The target is a response regulator receiver domain-containing protein from Oxalobacteraceae.

Target sequence: MTQPAPLRVLFIDDDEFVLDCFLVMAKHSNPFWQVRAAPDHHAGLDIAGEFMPHVISTDVGQMPKPGLSFARSIRRDQQLKNIFLIAVTGWCDPASMGEIDNAGFDVHLTKPVEYKLFIQHIQACALVRSMLR

Starting minibinder sequence: HMTPKARRVARKLLTFLLENAKNVAVDRDPARGEGLIFFRFAGKNYVLRLNIRTAPWRIEELPN

Structure prediction before any mutation:
């Protein structure tokens, strides 16, 4: 078997403009990726269970920071716990950075979200998956 | 709420910038109702501001 299944990517953000930009960026980088979007973390968790993404990128939000609860839910679920999680935030103080790490995110990106860096993290997940076959 | 017109304009602008500029990054300015696309072109940094409801847009040069 030399051809892995297409990478599945889920974007979660309550901002329609940001979500649409992420969809354009993903298609521009690799049109064979399967991509879904969710407007909030409840919809995101439902989609994650159905879509079984390899990568989730999500905003964290301001207090009570629903992205943290979302990440903890992913890590507690036996079927979802190994998903690669990217946190996307505005400016964060050191305490907030610690909370993001403790919730189980693998990568933390700050806004403005830069195309090359964003895609590099998603692409790295795809590469690692293909090497572990 | 982003209108269908603003969505079409945003997609065309972002695709053009991804093809022709460097350091493309995206953000939001909710206070002004704007989507933001940062980019570098011809050695200078810029921000494109798009009204997400009505679709007009403008480009501002940023300080170095």

Every structure and every shift in binding described here comes from a computational model, not from measurement.

## Candidate 1: positions 16 and 22

Changing the binder's Phe16 to Asp and Lys22 to Glu gives higher predicted affinity than the starting design. Neither position, one in the helix and one in a loop, holds a steady contact with the target before or after, so contacts do not explain the gain. This candidate becomes the parent sequence, the best design so far and the base for further changes.

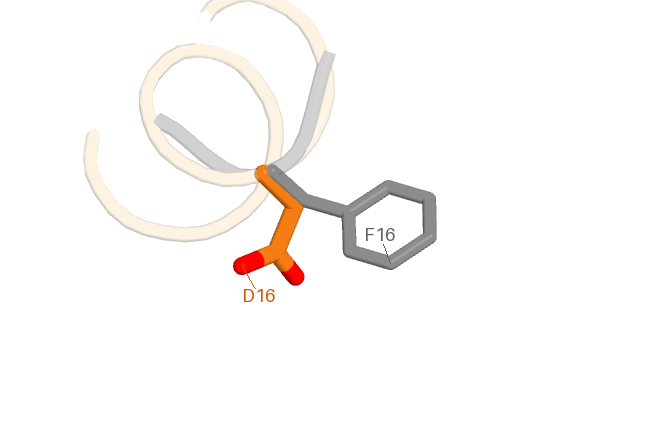
Binder Phe16 to Asp, with the old side chain gray and the new one orange; target residues, blue in close-ups, are too distant to appear here. Only one of the repeated predictions is pictured each time, with dashes for its possible hydrogen bonds; the text follows the consensus of the predictions, so the two can differ.

## Candidate 2: positions 25, 26 and 35

The binder's first two strands receive Ala25 to Tyr, Val26 to Phe and Gly35 to Met. Predicted affinity is far lower, and the binder cannot be placed reliably. In the parent sequence, Ala25 rests on target Pro112 and Glu114, while Val26 meets target Cys21 and Met25 and forms a backbone hydrogen bond with target Val113. All three replacements are larger, so crowding is plausible.

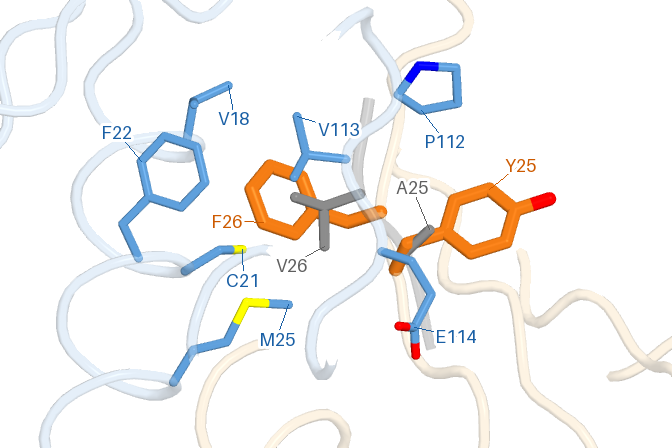
Binder Val26 to Phe and Ala25 to Tyr, near target Cys21, Met25, Pro112, Val113 and Glu114.

## Candidate 3: positions 7, 35 and 50

With binder Arg7 to Lys, Gly35 to Pro and Leu50 to Val, predicted affinity is much lower, and no dependable complex emerges. The original Arg7 forms a salt bridge with target Asp20, and the other two positions graze target Phe17. Proline may distort the binder's second strand, but its effect is not isolated.

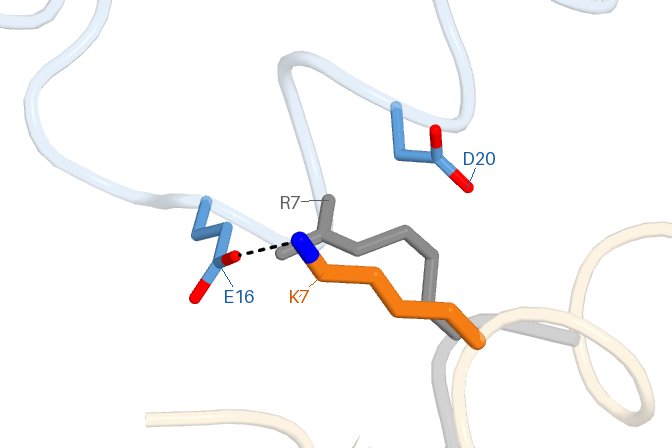
Binder Arg7 to Lys, beside target Glu16 and Asp20.

## Candidate 4: positions 28 and 31

Binder Arg28 to Ala, in the first strand, comes with Ala31 to Val, in a loop. Predicted affinity is higher, and both changes join the parent sequence.

Arg28 lies against target Asp15 and Phe17, forming a salt bridge with the aspartate, whereas alanine only brushes target Asp15 and Val18. Binder position 31 has no lasting contact either way. Meanwhile, binder Val26 gains target Phe22, so the strand may settle better without the long arginine. A salt bridge can be dispensable.

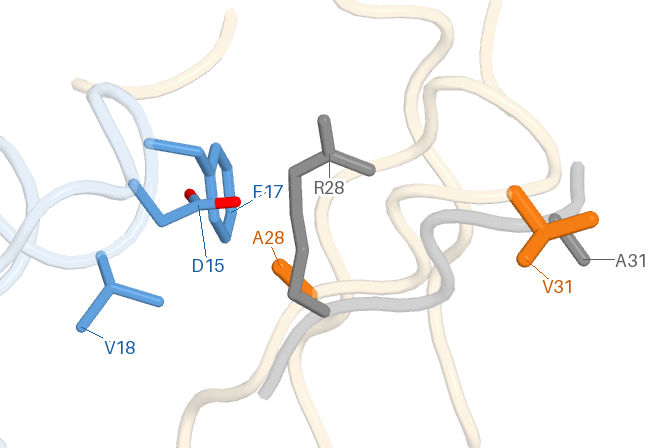
Binder Arg28 to Ala and Ala31 to Val, with target Asp15, Phe17 and Val18.

## Candidate 5: positions 2, 7 and 14

Binder Met2 to Leu, Arg7 to Lys and Leu14 to Met together leave predicted affinity lower. Met14 adds a contact with target Met25, but binder positions 2 and 52 both lose target Phe17. Lys7 still touches target Asp20, though without the salt bridge. Keeping a positive charge does not guarantee keeping the interaction.

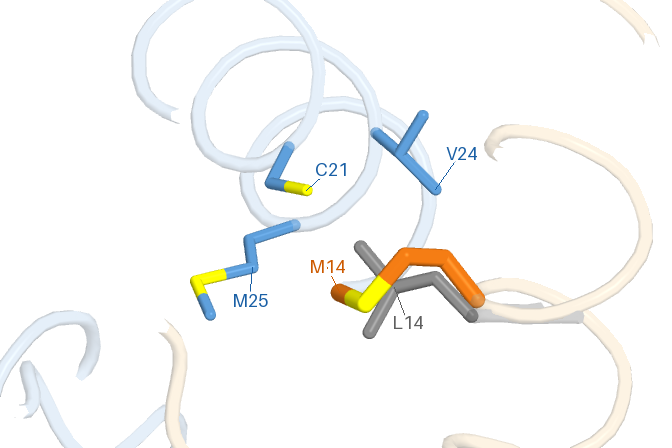
Binder Leu14 to Met, with target Cys21, Val24 and Met25.

## Candidate 6: positions 7 and 19

The binder's helix takes Arg7 to Trp and Glu19 to Met, and predicted affinity comes out lower. Uncharged tryptophan gives up the salt bridge and hardly reaches target Asp20, and binder Ile52 loses target Phe17. Either residue at position 19 only skims target His28, which makes position 7 the likelier cause.

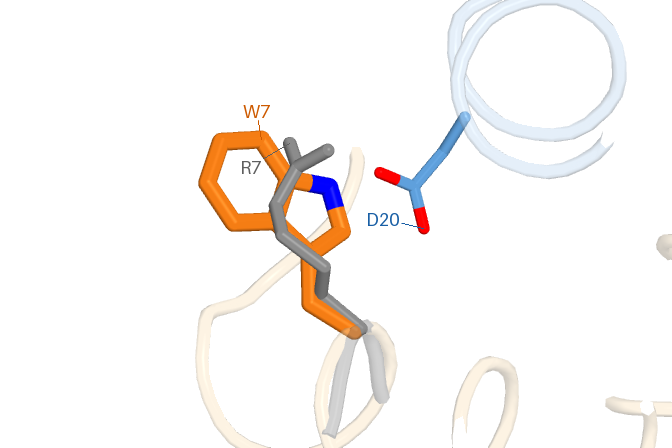
Binder Arg7 to Trp, next to target Asp20.

## Candidate 7: positions 25 and 27

Ala25 to Trp and Asp27 to Arg, both in the binder's first strand, yield far lower predicted affinity. Trp25 keeps target Pro112 but loses Glu114, and Arg27 leaves target Lys111 and Pro112. Binder Val26 loses target Phe22 and its backbone bond to target Val113, while binder Phe38 comes off target Pro112. Gains elsewhere, including a salt bridge from binder Arg7 to target Glu16, apparently cannot offset a loosened strand.

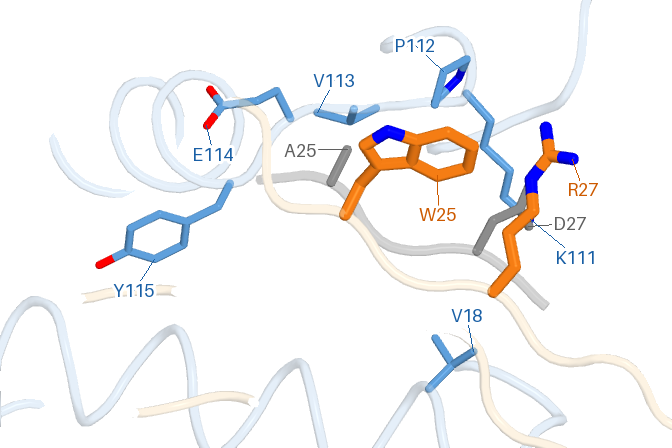
Binder Ala25 to Trp and Asp27 to Arg, along target Lys111 through Tyr115.

## Candidate 8: positions 7, 14 and 36

This candidate carries binder Arg7 to His, Leu14 to Arg and Leu36 to Ile. Its predicted affinity is much lower, and its position on the target is uncertain. Leu14 normally covers target Cys21 and Val24, a nonpolar patch where burying a charge is probably costly. Histidine is also unlikely to preserve the salt bridge to target Asp20. The original Leu36 has only a glancing contact with target Phe17.

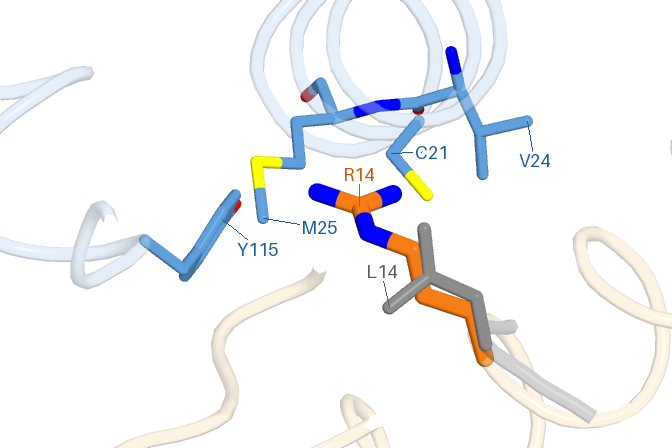
Binder Leu14 to Arg, overlaid on the parent sequence's pose, with target Cys21, Val24, Met25 and Tyr115.

## Candidate 9: positions 2 and 27

After binder Met2 to Ser and Asp27 to Phe, predicted affinity is far lower. Serine hydrogen-bonds to target Glu16 but lacks methionine's contact with target Phe17. Phe27 still lies on target Lys111 and Pro112, yet the backbone bond from binder Val26 to target Val113 disappears. Binder Arg7 also loses its salt bridge, and binder Ile37 loses target Phe17. The losses extend well beyond the changed positions.

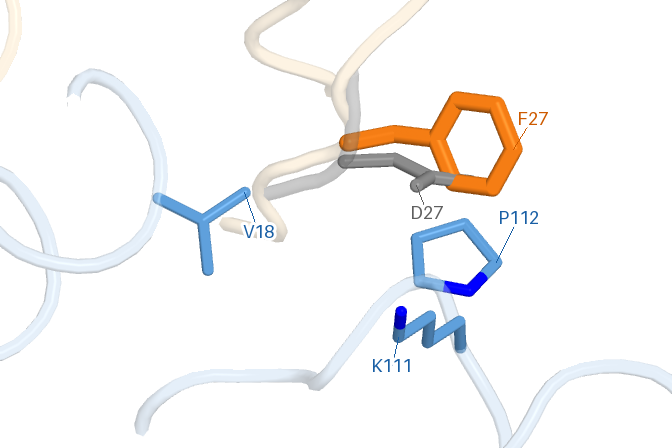
Binder Asp27 to Phe, with target Val18, Lys111 and Pro112.

## Candidate 10: positions 15, 27 and 50

Binder Thr15 to Phe, Asp27 to Ile and Leu50 to Val send predicted affinity much lower, and the binder moves on the target. Position 15 trades a faint touch on target Val24 for target Phe84 and Cys125. Position 50 goes from target Phe17 to Met131, and position 27 has no steady partner. These new contacts appear to be a poor substitute for the original site.

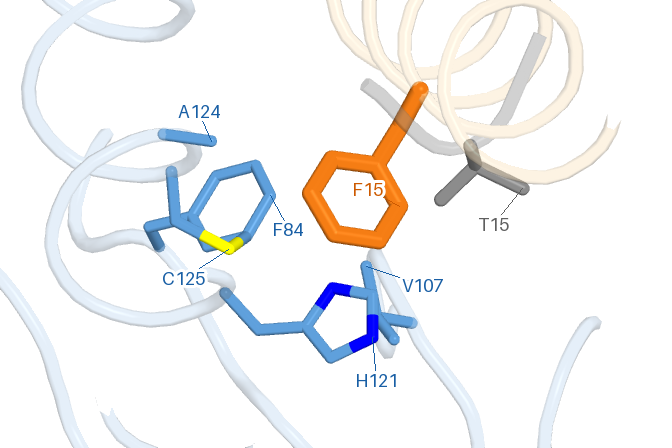
Binder Thr15 to Phe, with the old binder overlaid on the new pose, near target Phe84, His121 and Cys125.

## Candidate 11: positions 18 and 26

The binder changes are Leu18 to Ala and Val26 to Pro, and predicted affinity is far lower. Alanine keeps target Tyr115 but no longer reaches target Met25 or His28. Proline retains valine's nonpolar contacts, but it has no amide hydrogen to donate, and the backbone bond to target Val113 is gone. Either loss could account for the drop.

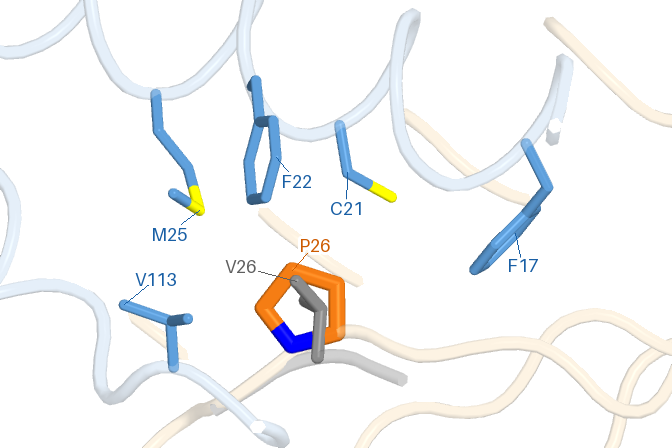
Binder Val26 to Pro, with target Cys21, Phe22, Met25 and Val113.

## Candidate 12: positions 1 and 11

Pairing binder His1 to Tyr with Arg11 to Trp gives lower predicted affinity. Tyr1 loses histidine's hydrogen bond to target Glu16. Trp11 stays on target Val24 but forfeits the salt bridge to target Asp20, and binder Val26 loses target Phe22. These large aromatic rings seem poor partners for the target's acidic residues.

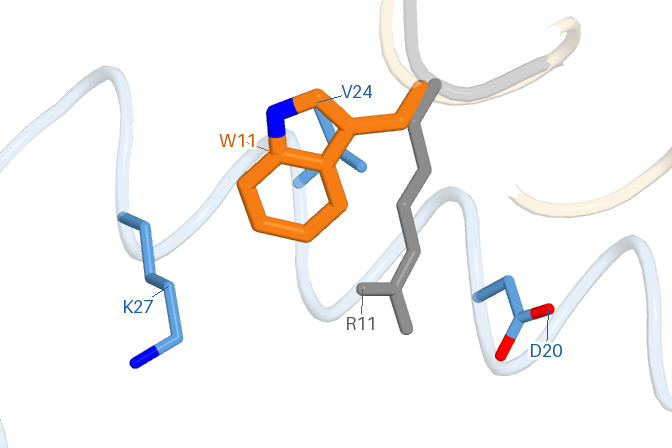
Binder Arg11 to Trp, with target Asp20, Val24 and Lys27.

## Candidate 13: positions 14 and 18

With Leu14 to Arg and Leu18 to Trp in the binder's helix, predicted affinity is much lower, and no trustworthy arrangement is found. Between them, the two leucines cover target Cys21, Val24, Met25, His28 and Tyr115. A charge and a bulky ring probably fit this largely nonpolar surface badly.

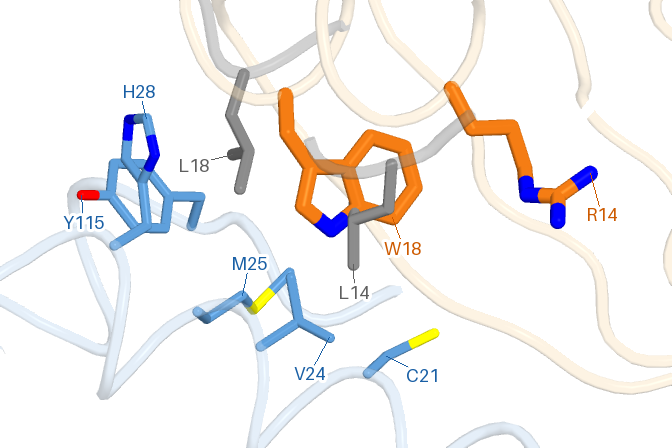
Binder Leu18 to Trp and Leu14 to Arg, overlaid on the parent sequence's pose, with target Cys21, Val24, Met25, His28 and Tyr115.

## Candidate 14: positions 10 and 50

Binder Ala10 to Leu and Leu50 to Phe result in lower predicted affinity. Both positions keep target Phe17, and Leu10 adds target Cys21. Binder Arg7 gains a salt bridge with target Glu16, while binder Arg11 loses its close packing against target Asp20. The extra bulk may nudge the helix, so added contacts need not mean a better fit.

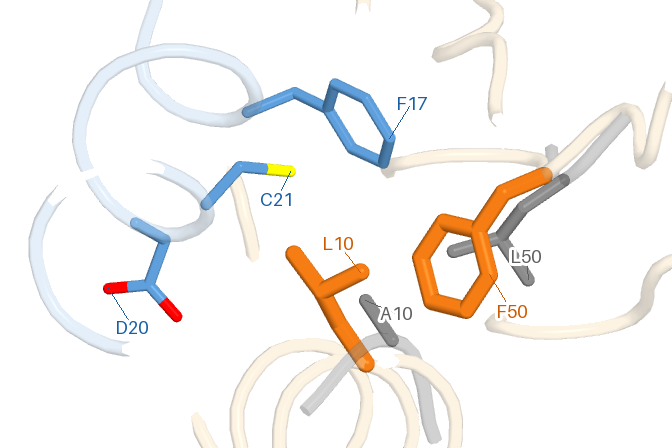
Binder Ala10 to Leu and Leu50 to Phe, with target Phe17, Asp20 and Cys21.

## Candidate 15: positions 2 and 7

For binder Met2 to Glu with Arg7 to Ser, predicted affinity is far lower. Glu2 loses target Phe17 and the backbone hydrogen bond to target Glu16, whose like charge may repel it. Ser7 offers target Asp20 a hydrogen bond in place of a salt bridge.

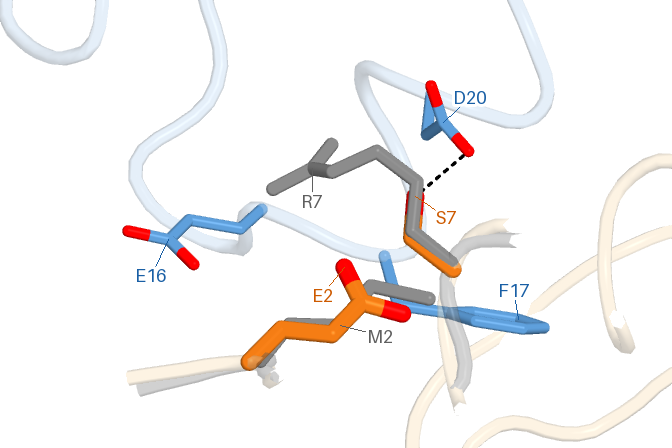
Binder Met2 to Glu and Arg7 to Ser, with target Glu16, Phe17 and Asp20.

## Candidate 16: positions 11, 14 and 18

Three changes fall along the binder's helix: Arg11 to Asn, Leu14 to Lys and Leu18 to Glu. Predicted affinity is much lower, with no reliable binding geometry. The likely problem is that target Asp20 loses a positive partner while charged side chains replace the leucines covering target Cys21, Val24 and Met25.

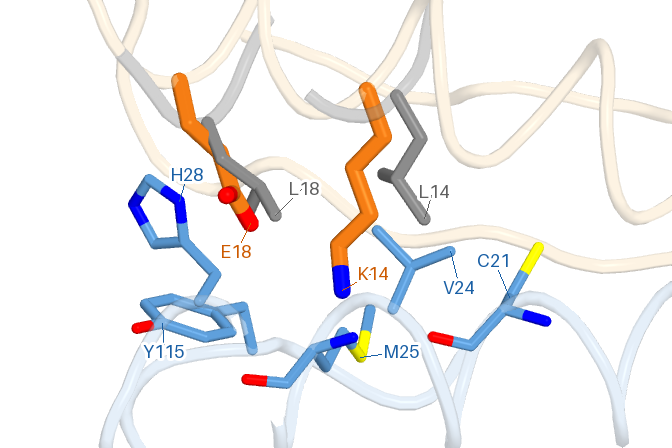
Binder Leu14 to Lys and Leu18 to Glu, overlaid on the parent sequence's pose, with target Cys21, Val24, Met25, His28 and Tyr115.

## Candidate 17: positions 32, 39 and 61

The binder receives Arg32 to His in a loop, Phe39 to Tyr in the second strand and Glu61 to Lys in the fourth. Predicted affinity is higher, and all three are kept. None of these positions touches the target consistently, before or after, so the contacts leave this gain unexplained.

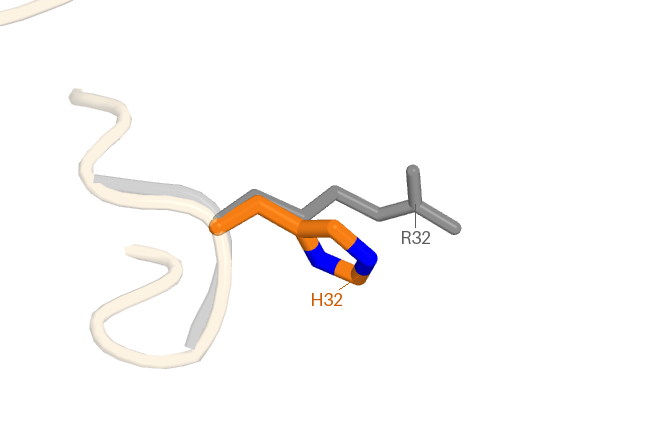
Binder Arg32 to His, with no target residue near enough to draw.

## What the predictions favor

Candidate 17 is the best design overall, with a confidently modelled interface and far higher predicted affinity than the start. It combines Phe16 to Asp, Lys22 to Glu, Arg28 to Ala, Ala31 to Val, Arg32 to His, Phe39 to Tyr and Glu61 to Lys.

Final sequence: HMTPKARRVARKLLTDLLENAENVAVDADPVHGEGLIFYRFAGKNYVLRLNIRTAPWRIEKLPN

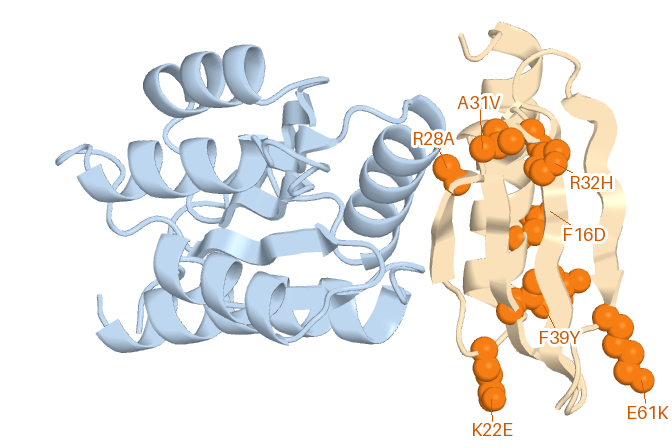
The final complex, with the target pale blue, the binder pale orange and side chains that differ from the start as orange spheres.

Six of the seven retained changes make no steady target contact, and every candidate combines changes, so preferences at single positions are inferences.

On the binder's helix, the predictions favor arginines at 7 and 11 to pair with target Asp20, and leucines at 14 and 18 to cover the surface around target Cys21, Val24, Met25 and Tyr115. Target Phe17 is best served by nonpolar neighbors of the present sizes: binder Met2, Ala10, Ile37 and Leu50.

Along the first strand and its adjoining loop, they favor backbone hydrogen bonds from binder Val24 to target Tyr115 and from binder Val26 to target Val113. Compact side chains appear to suit this stretch of the binder: Ala25 and Asp27 beside target Pro112, Val26 against target Cys21, Phe22 and Met25, and alanine at 28.

The predictions argue against charges at binder positions 14 and 18, replacing Arg7 or Arg11, adding bulk around target Phe17, and placing proline or large side chains at binder positions 25 to 27.